Biochemist: The target is the calcium binding protein SSO6904 domain-containing protein from Acidianus.

Target sequence: MSVLDQEEFIQLRKFKGKADKEELQKILEEIEEQVNKGVSLRSSIIFTYANYVEEVKKNRDFYNLISTILEKYSPKLGVENVTELIINTLS

Starting nanobody, numbered sequentially along the chain: QLQLVESGGGLVQAGGSLRLSCTASGSFGLAGWFRQGPGKEREFVAYINESGTSIYYADSVKGRFTISRDNAKNTLYLQMNSLKSEDTAVYYCAAAFILRGRRITVWGKGTRVTVSS

Co-folded model of the target and the binder:
Amino acid sequence: MSVLDQEEFIQLRKFKGKADKEELQKILEEIEEQVNKGVSLRSSIIFTYANYVEEVKKNRDFYNLISTILEKYSPKLGVENVTELIINTLS
Amino acid sequence: QLQLVESGGGLVQAGGSLRLSCTASGSFGLAGWFRQGPGKEREFVAYINESGTSIYYADSVKGRFTISRDNAKNTLYLQMNSLKSEDTAVYYCAAAFILRGRRITVWGKGTRVTVSS
């Protein structure tokens, strides 16, 4: 069973064509960079979202879903693979 | 050339206090404190925005720790009160800098805090 059939990715597909993928890409790259330096995923999300506070607050439901997906699937798949799945789902 | 240097770590008894400082080589934007305990990942402690108007704490430190900054001195602070053994960690500062129009995050090398019971 593919992770793409899980509820969180079903919900993510509802943002196709609505999300700012360029801004999301910047956010995901900064999260990945911090994780690669040994910062926990939760803490990487918190600090990165604080740097993008206006975008995150404007799109709260979307970024809550992104953080949920990252936290749920990254322990098994790795943050790099989950970010790729997120971007591909929104393309 | 961008540098962050932490100071103020040491050995302290439970219930005691310490004040950490982080001096930057230049002005910085969003900044925060993180910590890494034995066998753990580096975890968020607190952040403060450039103007000092937006501050956020991890639940484990709320009411005991205070983040502040002095922009004239390019310095970030962490006042740690009511210290507990679980606060034992290497503490790191991190800050966002603008270099040629791009945001980069720089990390200090850390300062060790040991809380004895």

Structural biologist: All structures and outcomes here are computed predictions, not measurements, and real binding may differ.

Biochemist: How would you characterise the impact of the binder edits G32R/R103S on the bound state?

Structural biologist: It is predicted to be greatly destabilised. Originally, R103 rests against target N51 and Y52 and hydrogen-bonds to the latter, while G32 grazes target F47. The variant cannot be placed reliably, perhaps because serine is too short or the new arginine too bulky.

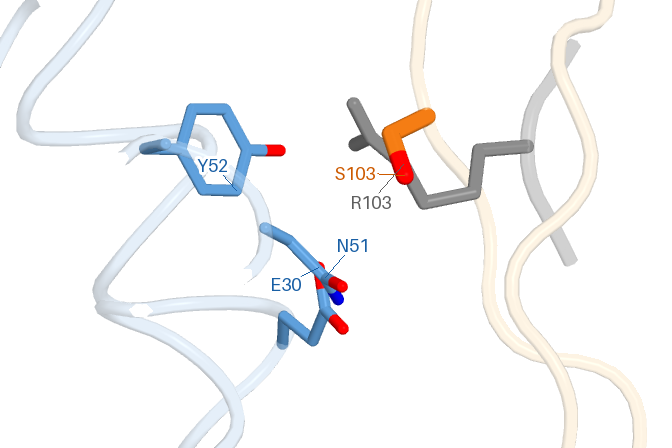
R103S near target E30, N51 and Y52, with the old side chain gray, the new one orange and target residues blue. These views use one predicted model apiece and draw its polar contacts as dashes; some don't hold up in repeat predictions, and the text doesn't count them.

Biochemist: Would G32D/Y47L be preferred over the starting design?

Structural biologist: No, the starting design is predicted to bind far better. Its Y47 covers target I46, F47 and A50. The variant has no dependable pose; losing that ring and adding charge beside a hydrophobic patch may both hurt.

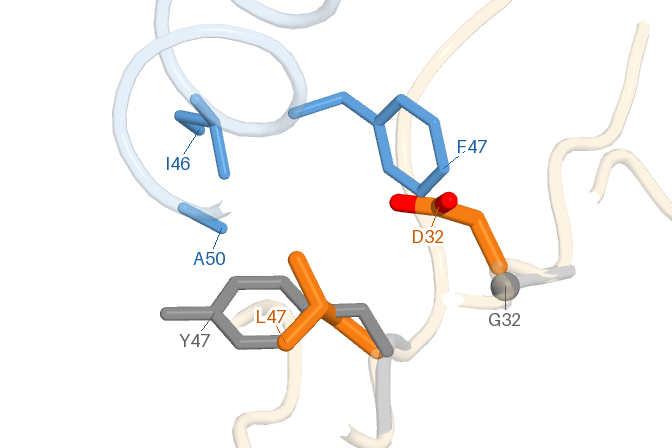
G32D/Y47L overlaid on the earlier pose, with target I46, F47 and A50.

Biochemist: Give a verdict on Y47V/R103K: tighter, looser or the same?

Structural biologist: Much looser, in the prediction. Valine keeps target F47 but loses I46 and A50. Lysine still meets target N51 and Y52, and binder R102 gains a salt bridge to target E29, so I suspect the reduced hydrophobic coverage.

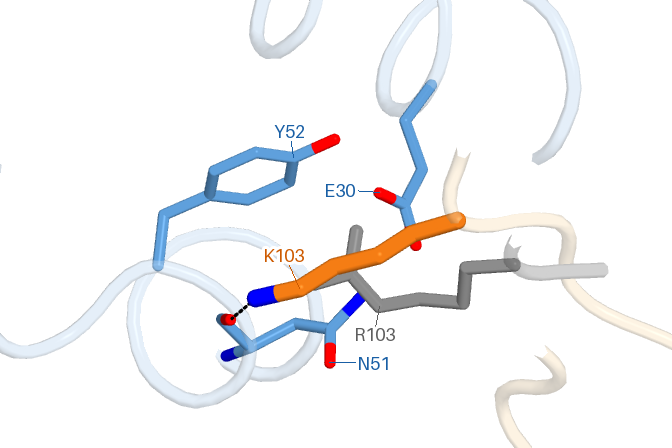
R103K with target E30, N51 and Y52.

Biochemist: Does E50K/S54D bind less well than the starting design?

Structural biologist: No, it is predicted to bind better, and becomes the best design so far. Binder position 50 has no stable contact before or after, and D54 only begins to brush target V53. These contacts don't explain the gain.

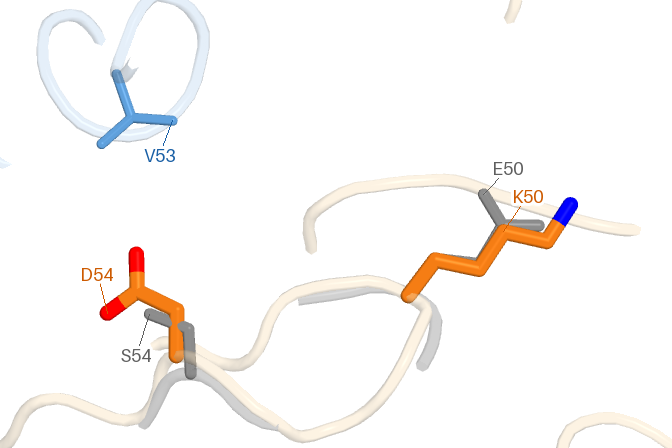
E50K/S54D with target V53.

Biochemist: True or false: adding Y47L/R103H weakens binding.

Structural biologist: True, predicted binding weakens. Histidine keeps the hydrogen bond to target N51's backbone and adds contacts with target E30 and Y52, while binder T105 settles against target F47. But leucine misses target A50, and binder Y56 loses target I46, which may outweigh those gains.

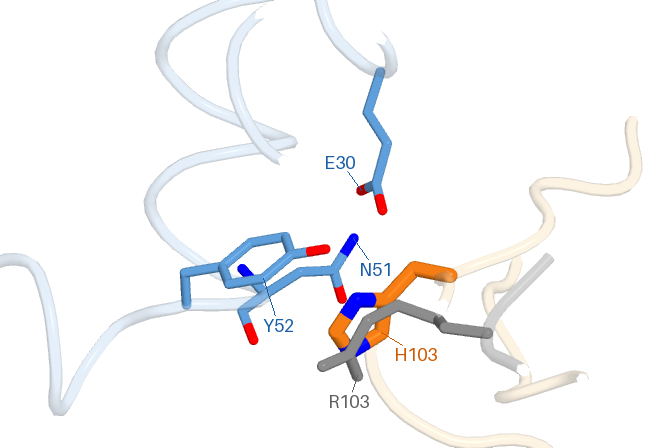
R103H with target E30, N51 and Y52.

Biochemist: How does L30M/R102G affect the bound state?

Structural biologist: It is expected to be strongly destabilised. Methionine keeps leucine's contacts with target F47, A50 and N51. Binder position 102 has no lasting contact either way, but neighbouring R103 loses its bond to target N51's backbone. Glycine may loosen that loop.

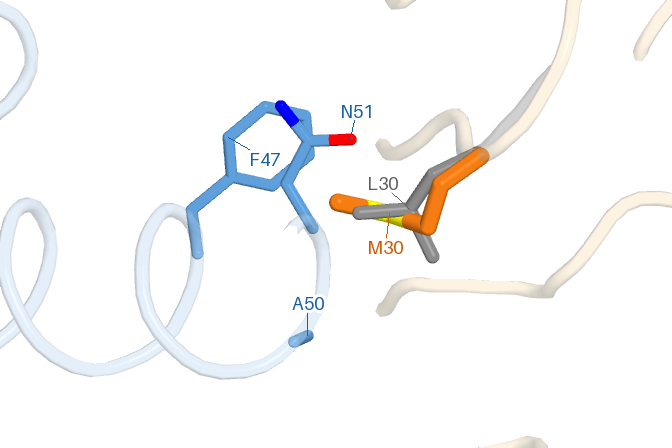
L30M with target F47, A50 and N51.

Biochemist: Would L30M/R103E be preferred over the best design so far?

Structural biologist: No, its predicted binding is far worse, with no trustworthy placement. L30 and R103 both meet target N51 beforehand. Reversing the charge near the target's glutamates could be costly, though methionine may share the blame.

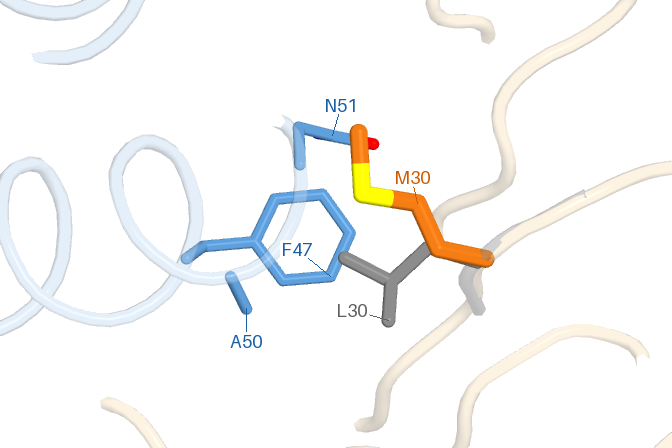
L30M overlaid on the earlier pose, with target F47, A50 and N51.

Biochemist: Your verdict on L30Y/Y56W: tighter, looser or the same?

Structural biologist: Far looser, as modelled, and the pose is uncertain. L30 normally nestles against target F47, A50 and N51, and Y56 against target I46. Larger side chains may not fit at one or both sites.

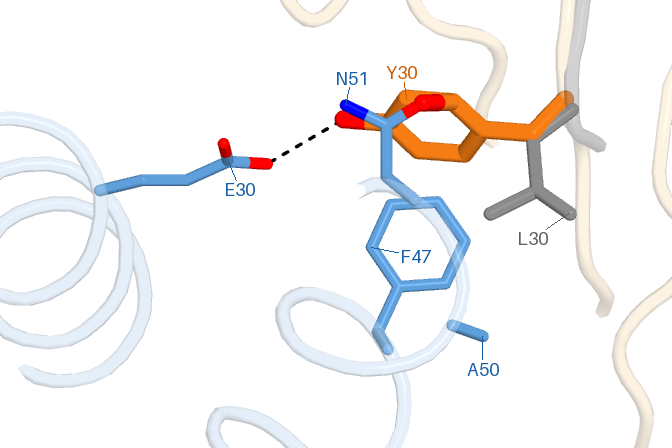
L30Y with target E30, F47, A50 and N51.

Biochemist: Does G32R/T105N bind less well than the best design so far?

Structural biologist: Yes, far less well in the prediction, with no reliable pose. G32 and T105 both skim target F47, and T105 also target N51. Each variant replacing G32 fares badly, suggesting little room for a charged side chain there.

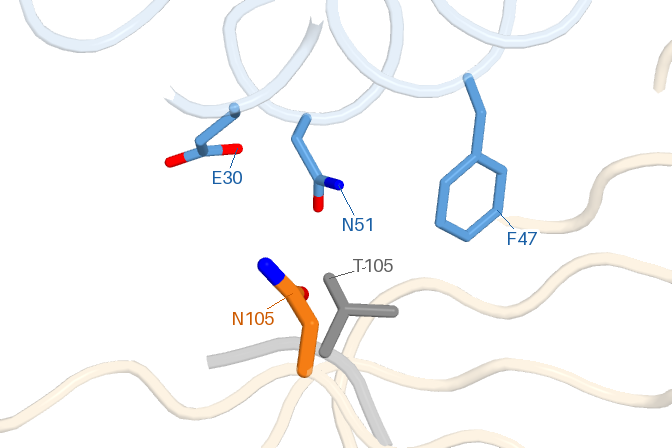
T105N overlaid on the earlier pose, with target E30, F47 and N51.

Biochemist: True or false: D54G/R103Y makes a weaker binder.

Structural biologist: False; predicted binding barely shifts, and the edits are not kept. Glycine loses the light touch on target V53. Tyrosine gives up the bond to target N51's backbone but lies against N51 and Y52. Possibly compensating, binder R102 forms a salt bridge with target E29, and binder T105 hydrogen-bonds to target E30.

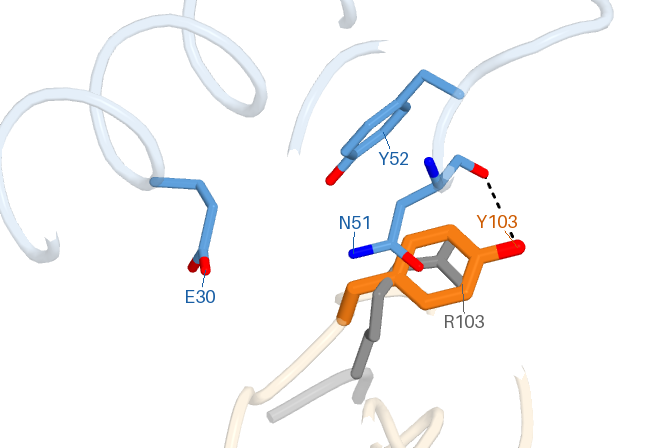
R103Y with target E30, N51 and Y52.

Biochemist: What is the impact of F97Y/I104V on the bound state?

Structural biologist: It is predicted to be stabilised, so both edits carry forward. One adds a hydroxyl and the other trims a carbon, but neither position steadily touches the target before or after. Binder R103 even loses packing against target N51, so the contacts leave this unexplained.

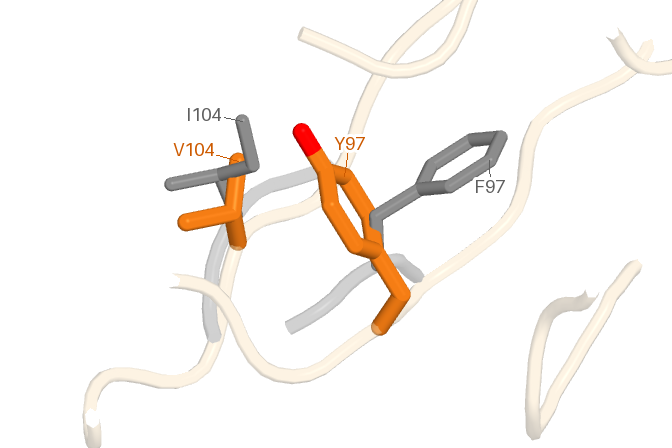
F97Y/I104V, with no target residue close enough to draw.

Biochemist: Would A94F/R103Q be preferred for engaging the target?

Structural biologist: No, the best design so far is expected to bind far better. Its A94 sits against target F47, and R103 against target Y52. The variant has no convincing pose; phenylalanine may overfill the alanine's space, though glutamine also removes a charge.

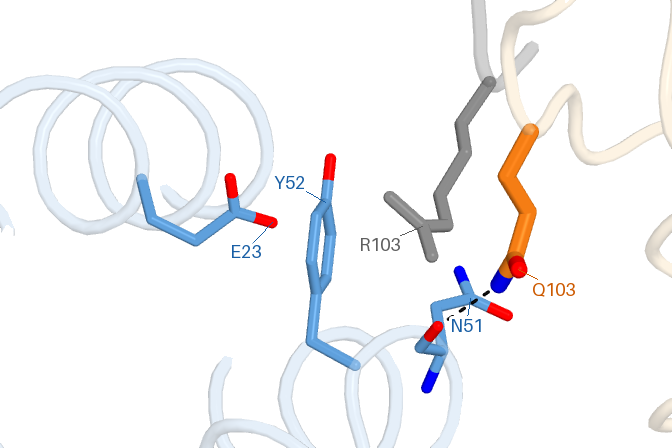
R103Q with target E23, N51 and Y52.

Biochemist: Tighter, looser or the same with D54F/R103H?

Structural biologist: Looser, by prediction. Binder position 54 trades a glancing contact with target V53 for one with K57. Histidine adds hydrogen bonds to target E30 and Y52, but binder A94 loses target F47. Again, extra polar contacts may not repay lost hydrophobic packing.

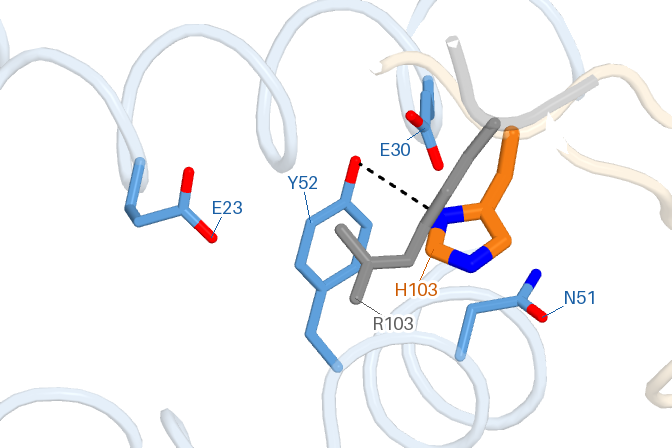
R103H with target E23, E30, N51 and Y52.

Biochemist: Does L30H/A31Y bind less well than the best design so far?

Structural biologist: Yes, computed binding is much weaker, and no clear pose emerges. L30 packs against target F47, A50 and N51, while A31 just reaches that phenylalanine. A polar histidine, a bulky tyrosine or both could spoil this fit.

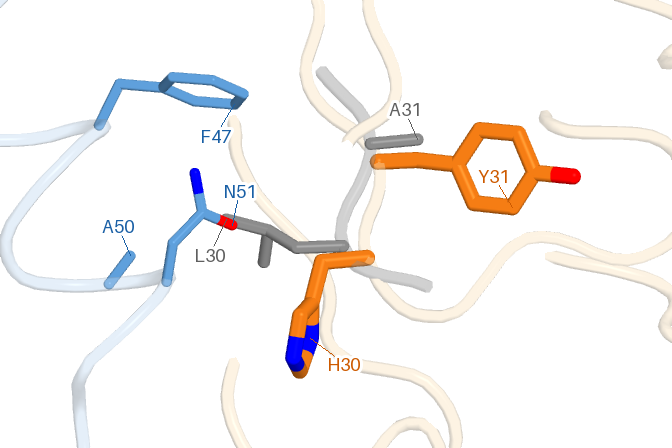
L30H/A31Y with target F47, A50 and N51.

Biochemist: True or false: A96V/L99R weakens the binder.

Structural biologist: False, it is predicted to bind more strongly, and both edits stay. Alanine only grazes target N51, whereas valine packs against both F47 and N51, plausibly filling a gap. Binder position 99 still has no stable contact, while R103 gains a salt bridge to target E55. Either edit could contribute.

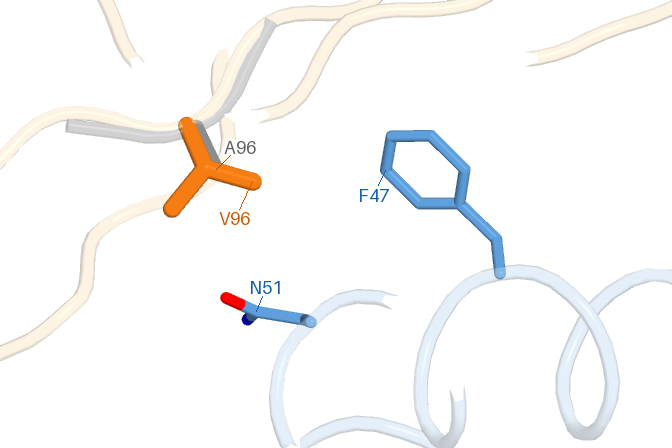
A96V with target F47 and N51.

Biochemist: How would you characterise the effect of D54S/R99P on the bound state?

Structural biologist: It is destabilised in the prediction. Serine loses the faint contact with target V53, and neither residue at binder position 99 steadily engages the target. Contacts explain little here; proline might distort the loop.

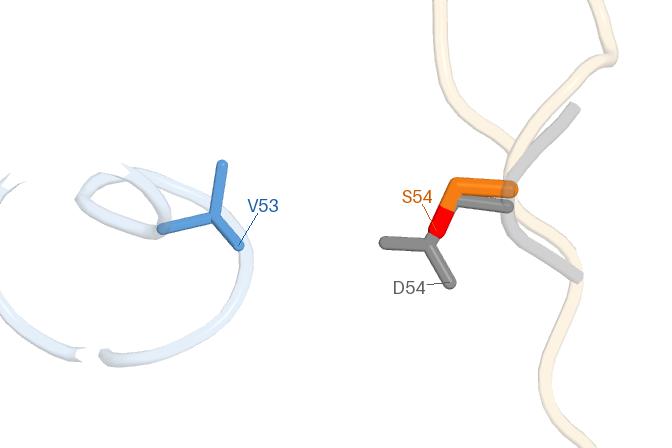
D54S with target V53.

Biochemist: Which design comes out best overall?

Structural biologist: The one carrying E50K/S54D/A96V/F97Y/L99R/I104V. It is predicted to bind far better than the start, with a confidently modelled interface.

Its sequence: QLQLVESGGGLVQAGGSLRLSCTASGSFGLAGWFRQGPGKEREFVAYINKSGTDIYYADSVKGRFTISRDNAKNTLYLQMNSLKSEDTAVYYCAAVYIRRGRRVTVWGKGTRVTVSS

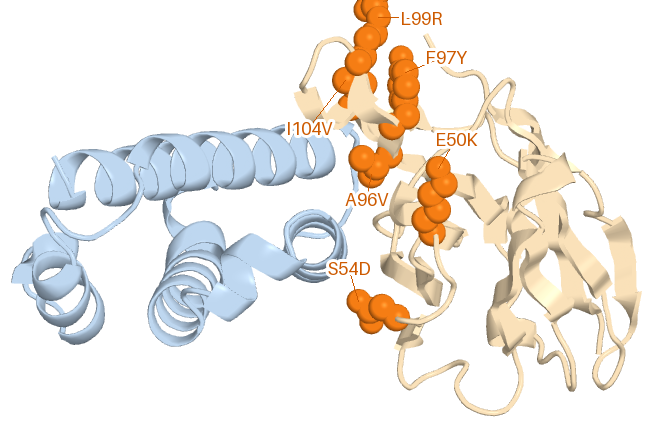
The final complex, with the target pale blue, the binder pale orange and side chains that differ from the start as orange spheres.

Biochemist: What does this target want from a binder?

Structural biologist: The predictions favor closely fitted hydrophobic side chains around target F47, supplied by binder L30, F34, Y47, A94 and V96. Aromatic residues extend that coverage: binder F44, Y47 and Y56 meet target I46, and binder F34 and W107 meet target V39.

Polar contacts complete the interface. Binder R42 pairs backbone to backbone with target G38 and S40, binder E43 hydrogen-bonds to target S40 and S43, and binder T105 to target E30. Arginine at binder position 103 reaches target N51, Y52 and E55, although tyrosine is tolerated in one variant.

Because the edits come in pairs, single-position preferences are inferences. The predictions favor leucine at binder position 30, glycine at 32, tyrosine at 47, a small residue at 94 and valine at 96. They argue against crowding target F47 with bulk or charge, shrinking binder Y47, and possibly placing proline at 99 or glycine at 102.